Designing a nanobody against ribonuclease VapC

The surface this nanobody covers on VapC, a ribonuclease from Actinomycetota, is built mostly from helices. Leucines, valines and a tryptophan form a hydrophobic patch, accompanied by several acidic side chains and a pair of arginines. All structures and outcomes here are computed by a structural model, so they are plausible but have not been verified by experiment.

The target sequence: MIVDASAIVAIVLDAPHSEQLAELVLDATAPKMSAATAVEVSAVLTRRLRPEDQRRVERLLDVWEVELVPFDAEQAAIACTAYRDFGRGSGHPAALNLGDCYSYALADVTGEPLLFAGDDFVHTDVTAAYPG

The starting nanobody: QVQLVESGGGLVQAGGSLRLSCAASGFTFRLYMLYWYRQAPGKEREWVAAIKPKNDKTEYADSVKGRFTISRDNAKNTVYLQMNSLKPEDTAVYYCYVETLREYWGQGTQVTVSA

Residues are numbered sequentially along each chain, not by an antibody scheme. At the start, the binder's CDR1 and CDR2 loops cover target Leu26 and Val63, while CDR3 reaches target Arg56 and Arg59. Each round edits the best design so far, called the incumbent.

Round 1 makes P53F and N55H in CDR2, and predicted binding is greatly reduced. Binder Pro53 rests against target Leu26 and Val63, while Asn55 only grazes target Glu65. The edited nanobody cannot be placed reliably on the target. Phenylalanine may be too bulky for the proline's niche, though either edit could be responsible.

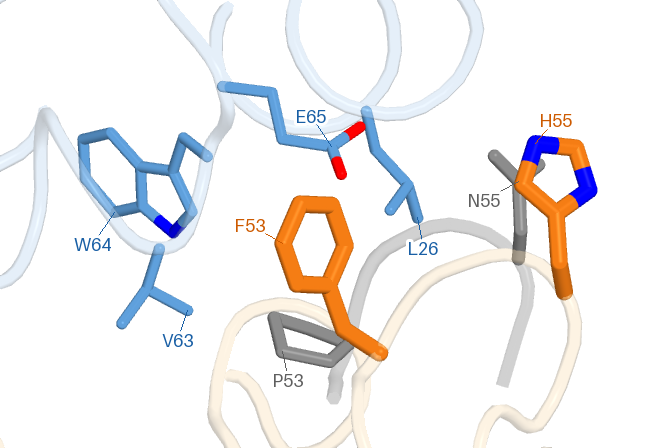
P53F and N55H beside target Leu26, Val63, Trp64 and Glu65, with old side chains in gray, new ones in orange and target residues in blue. The close-ups each come from a single predicted structure, whose polar contacts are dashed; the text counts only contacts that most of the models share.

Round 2 tries E103D in CDR3, which is predicted to boost binding. The shorter acid keeps the salt bridge to target Arg56, and elsewhere binder Lys57 gains one to target Glu65. That added pairing may help, but the contact at the edited position does not explain the gain. This design becomes the incumbent.

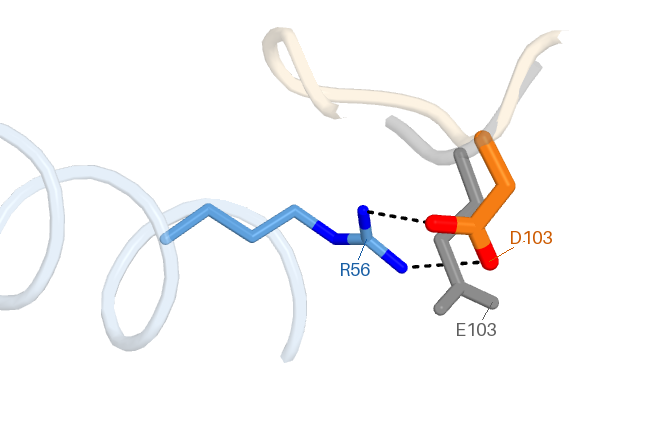
E103D beside target Arg56.

Round 3 combines F29R in CDR1 with L101Y in CDR3. Predicted binding is sharply reduced. In the incumbent, binder Phe29 has no lasting contact with the target, and Leu101 makes a backbone hydrogen bond with target Arg56. No dependable bound arrangement emerges for the variant, so contacts cannot tell us which edit does the damage.

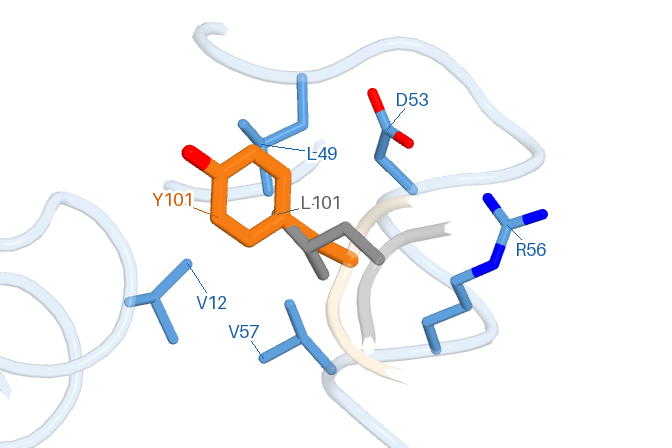
L101Y among target Val12, Leu49, Asp53, Arg56 and Val57.

In round 4, T100S and L101Y together are predicted to diminish binding. Binder position 100 only brushes target Arg56 with either side chain. Tyr101 lies against target Val12 but lacks the leucine's backbone hydrogen bond, and binder Arg102 loses its salt bridge to target Asp53. Binder Glu99 also stops packing against target Arg56, which suggests that CDR3 sits less snugly.

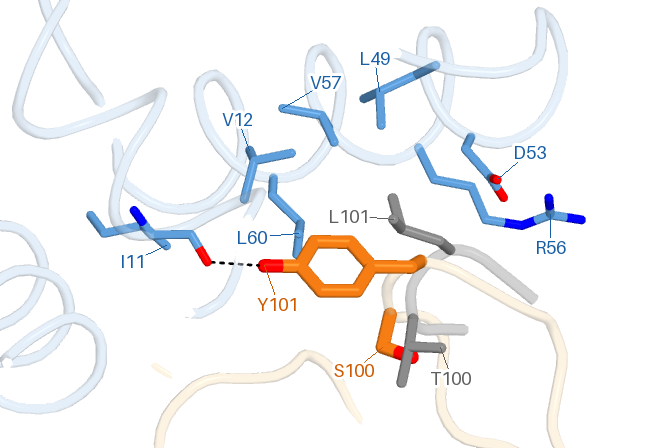
T100S and L101Y near target Val12, Asp53, Arg56 and Leu60.

Round 5 brings N55R and E99L, and predicted binding is reduced. Binder Glu99 forms salt bridges with both target Arg56 and Arg59. Leucine still lies against these arginines but cannot balance their charge, a likely cost. The binder's new Arg55 merely skims target Thr29, and its share in the outcome is unknown.

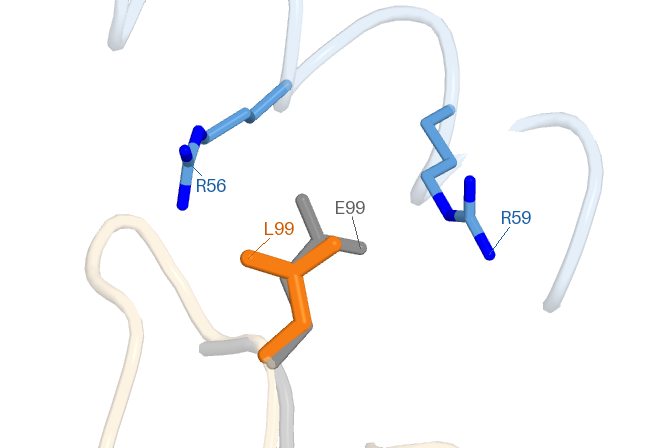
E99L beside target Arg56 and Arg59.

Round 6 tests L101Y alone, and the edit is predicted to diminish binding. The tyrosine keeps the backbone hydrogen bond with target Arg56 and leans on target Asp53, while binder Lys54 loses a hydrogen bond to the backbone of target Leu26. The larger ring may shift how this incumbent sits, though the local contacts show no obvious fault.

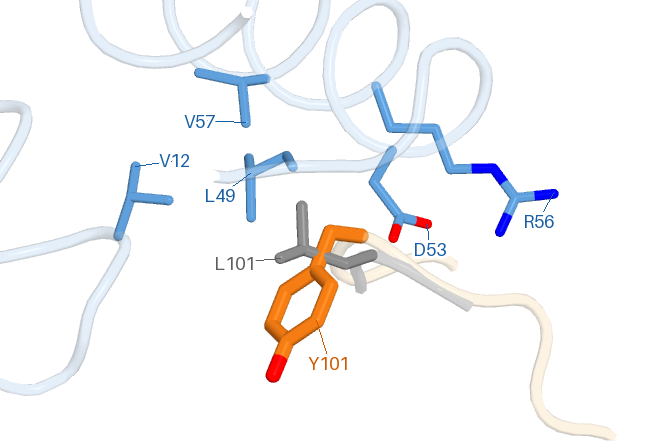
L101Y with target Val12, Leu49, Asp53, Arg56 and Val57.

Round 7 edits CDR1 with L31R and M33Y. Predicted binding is greatly reduced. Binder Leu31 nestles among target Ile11, Ala22 and Trp64, and Met33 covers target Val63. The variant has no reliable placement, but a charge and a bulky ring plausibly fit poorly on this hydrophobic patch. Their effects cannot be separated here.

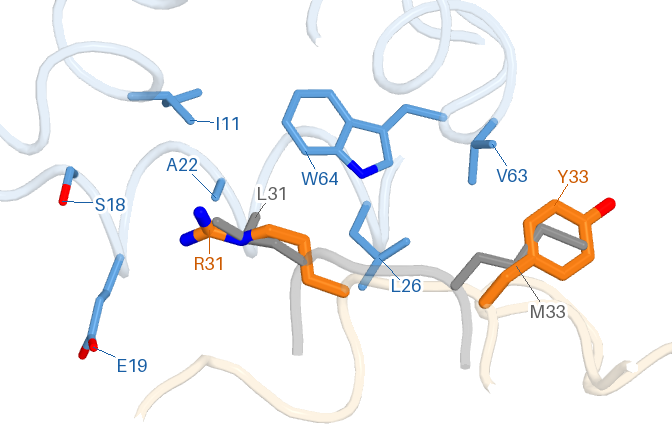
L31R and M33Y near target Ile11, Ala22, Val63 and Trp64.

With R102H and D103Q in round 8, predicted binding is reduced. Binder Arg102 pairs with target Asp53, despite the like charge of target Arg50 nearby, and binder Asp103 pairs with target Arg56. Histidine and glutamine make only glancing contacts. Losing both salt bridges probably outweighs any relief from repulsion.

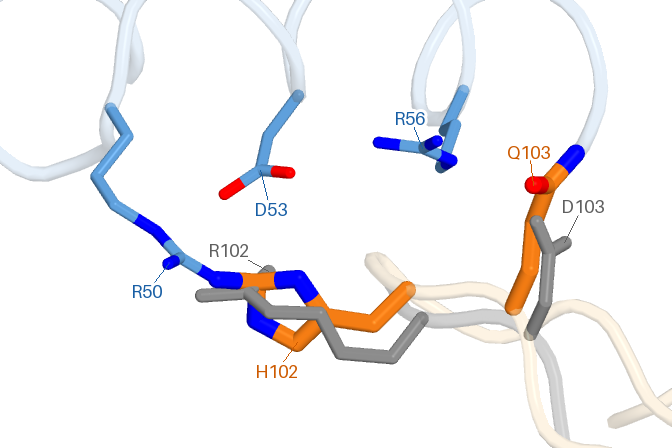
R102H and D103Q beside target Arg50, Asp53 and Arg56.

Round 9 makes N55D and D103E, and predicted binding is improved. Binder Glu103, the starting residue restored, keeps the salt bridge to target Arg56. Asp55 sits near target Glu65, a meeting of like charges that does not explain the gain. Elsewhere, binder Thr28 gains a hydrogen bond to target Glu19, and Leu31 trades packing against target Trp64 for Glu23 and Leu26. Binder Lys54 gives up hydrogen bonds to the backbone of target Val25 and Leu26. The benefit may come from this resettling of the loops. Both edits pass into the new incumbent.

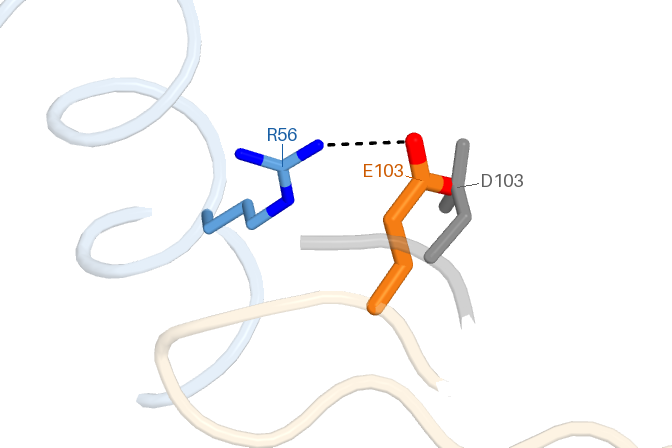
D103E beside target Arg56.

Round 10 applies E103D to this incumbent and leaves predicted binding essentially unchanged. Either acid pairs with target Arg56, so length seems to matter little in this setting. The result points to N55D as the useful edit in round 9. The incumbent keeps Glu103.

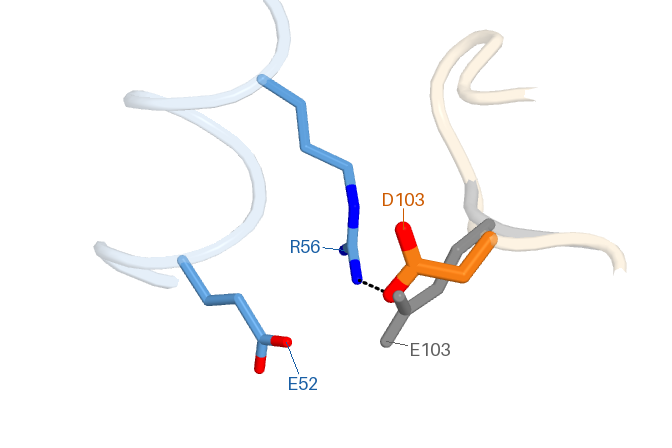
E103D near target Glu52 and Arg56.

Round 11 pairs E99K with E103D, a combination predicted to diminish binding severely. Binder Asp103 retains its salt bridge, but Lys99 puts a positive charge beside target Arg56 and Arg59, where glutamate pairs with both. Since E103D alone makes little difference, the charge reversal is the likely cause.

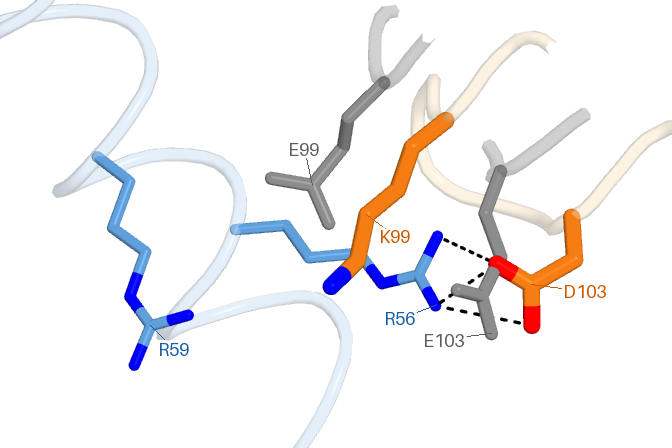
E99K and E103D beside target Arg56 and Arg59.

In round 12, the edits are R30K and P53A, and predicted binding is greatly reduced. Binder Arg30 forms salt bridges with target Glu23 and Asp27 and lies along target Leu26, which binder Pro53 also touches. The variant finds no trustworthy position on the target. Lysine lacks arginine's broad hydrogen-bonding tip and alanine lacks proline's rigid ring, so either loss could matter.

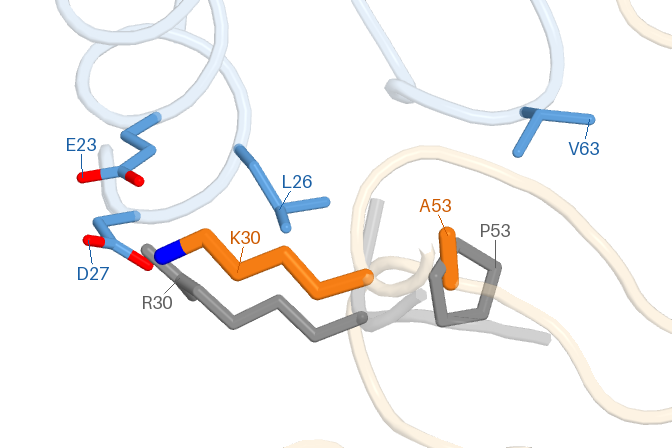
R30K and P53A near target Glu23, Leu26, Asp27 and Val63.

Round 13 introduces M33A and D55G. Predicted binding is about the same. Binder Ala33 still reaches target Val63, while Gly55 makes no lasting contact and removes the like charge near target Glu65. That glutamate now pairs with binder Lys52 and Lys57 but loses its packing with Lys54. Gains and losses may cancel, and the incumbent stays.

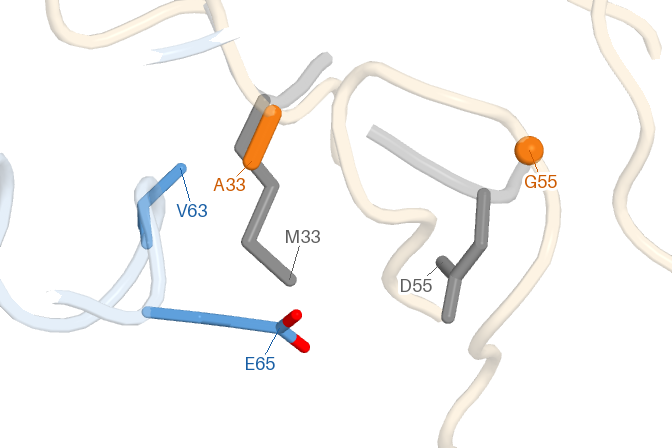
M33A and D55G beside target Val63 and Glu65.

Round 14 tries R30Y, which is predicted to diminish binding. Tyrosine preserves the packing against target Glu23 and Leu26 and makes a hydrogen bond to Glu23, but the salt bridges to target Glu23 and Asp27 disappear. A neutral hydrogen bond seems a poor substitute on this acidic stretch of helix.

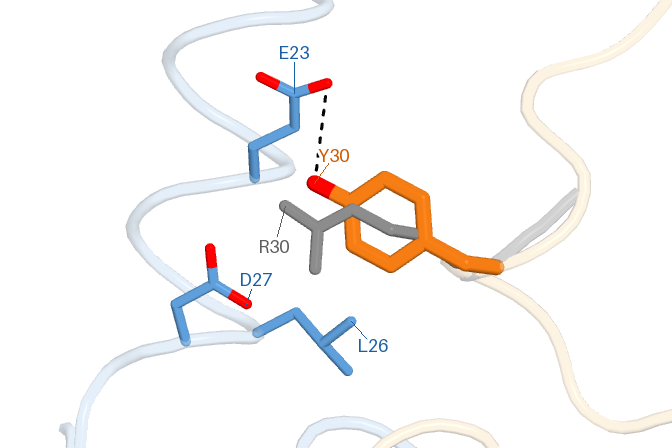
R30Y beside target Glu23, Leu26 and Asp27.

Round 15 makes L101Y on the current incumbent, and predicted binding is effectively unchanged. Leucine touches target Val12, whereas tyrosine also spreads over target Leu49, Asp53 and Val57. Binder Lys54 meanwhile loses its packing against target Glu65. A wider footprint brings no evident benefit, and the binder keeps Leu101.

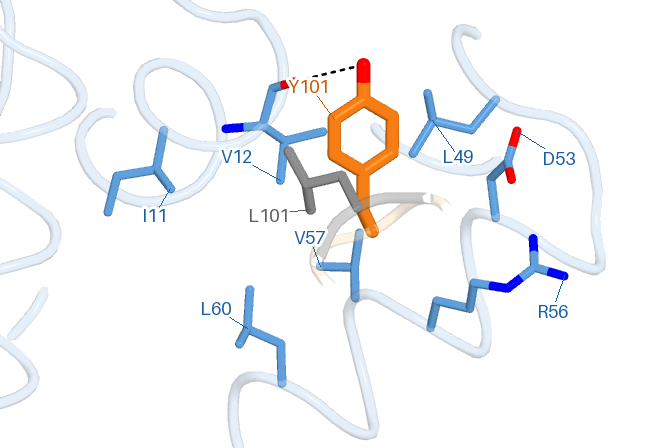
L101Y among target Val12, Leu49, Asp53 and Val57.

Round 16 tests F29R alone. The edit is predicted to diminish binding greatly. Neither side chain has a steady contact with the target, so the interface offers no direct explanation. Phenylalanine at this position commonly tucks into a nanobody's core and supports CDR1, a job that a charged side chain would do poorly. This could also account for much of the loss in round 3.

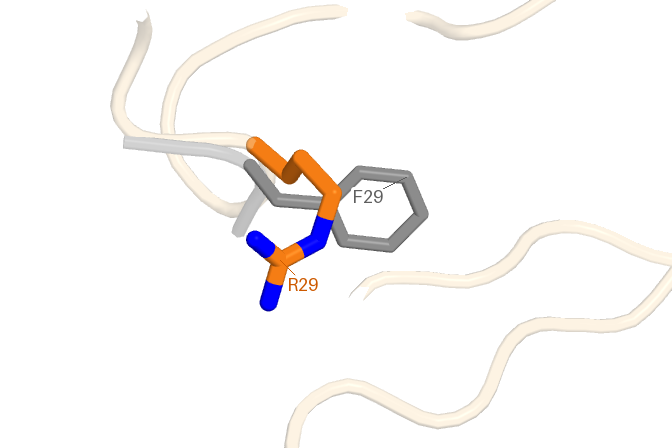
F29R, with no target residue close enough to be drawn.

With T28H and R30F in round 17, predicted binding is sharply reduced. Binder His28 touches target Glu19 without the threonine's hydrogen bond. Phe30 lies against target Ala22, Glu23 and Leu26 but cannot form the arginine's salt bridges. Both edits remove polar partners from target acids, which probably explains their combined cost.

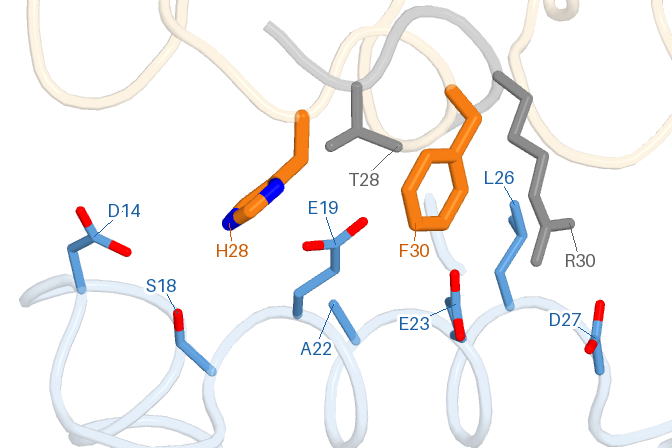
T28H and R30F near target Glu19, Ala22, Glu23, Leu26 and Asp27.

Round 18 makes E99Y, and predicted binding is greatly reduced. Tyrosine rests against target Arg56 but forfeits the salt bridges to both target arginines. A new pairing between binder Glu59 and target Arg59 apparently fails to compensate. As with leucine and lysine, the missing negative charge is the likely problem.

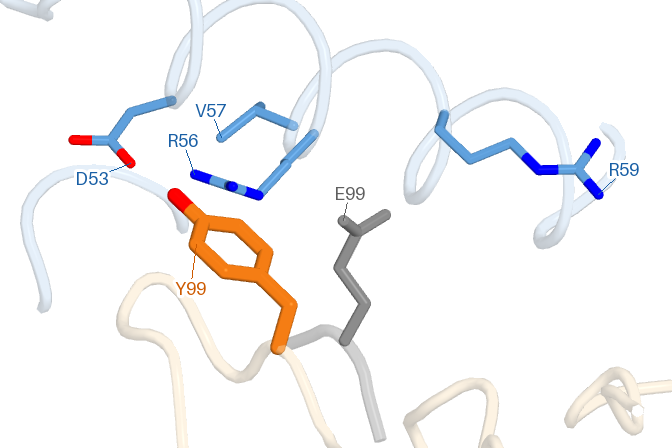
E99Y near target Asp53, Arg56, Val57 and Arg59.

The best design overall comes from round 9: QVQLVESGGGLVQAGGSLRLSCAASGFTFRLYMLYWYRQAPGKEREWVAAIKPKDDKTEYADSVKGRFTISRDNAKNTVYLQMNSLKPEDTAVYYCYVETLREYWGQGTQVTVSA

Because binder position 103 returns to glutamate, this design differs from the start only by N55D. Its predicted binding is greatly improved over the start, although the modelled interface is only moderately certain and the aspartate's own contacts do not reveal why it helps.

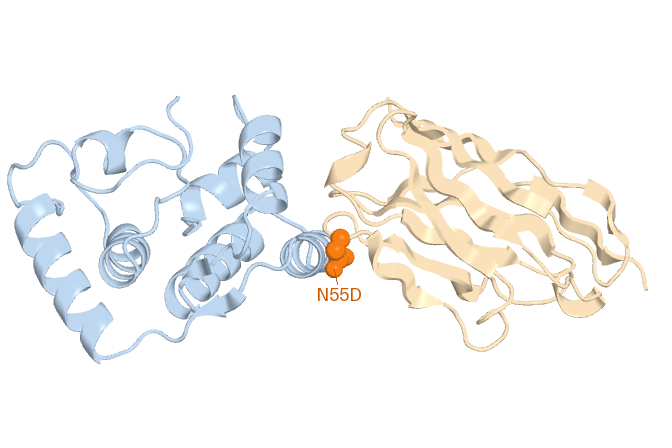
The final complex, with the target in pale blue, the binder in pale orange and the N55D side chain as orange spheres.

The predictions favor a binder that covers VapC's hydrophobic patch and matches the charges around it. In CDR3, that means Glu99 against target Arg56 and Arg59, supported by either acid at position 103. In CDR1, it means Arg30 against target Glu23 and Asp27, with Thr28 hydrogen bonding to target Glu19. Binder Leu31, Tyr32, Met33 and Pro53 supply the nonpolar cover for target Ala22, Leu26, Leu60 and Val63. Aspartate is favored over asparagine at binder position 55, though glycine does about as well when paired with Ala33.

The same predictions argue against removing the charge at binder position 30 or 99, or putting arginine in place of Phe29, even though that residue has no steady contact with the target. They also suggest caution with charge or bulk at binder positions 31, 33 and 53, where the evidence comes only from paired edits. Tyrosine at binder position 101 is neutral at best, so matching this target's charges appears to count for more than simply touching more of it.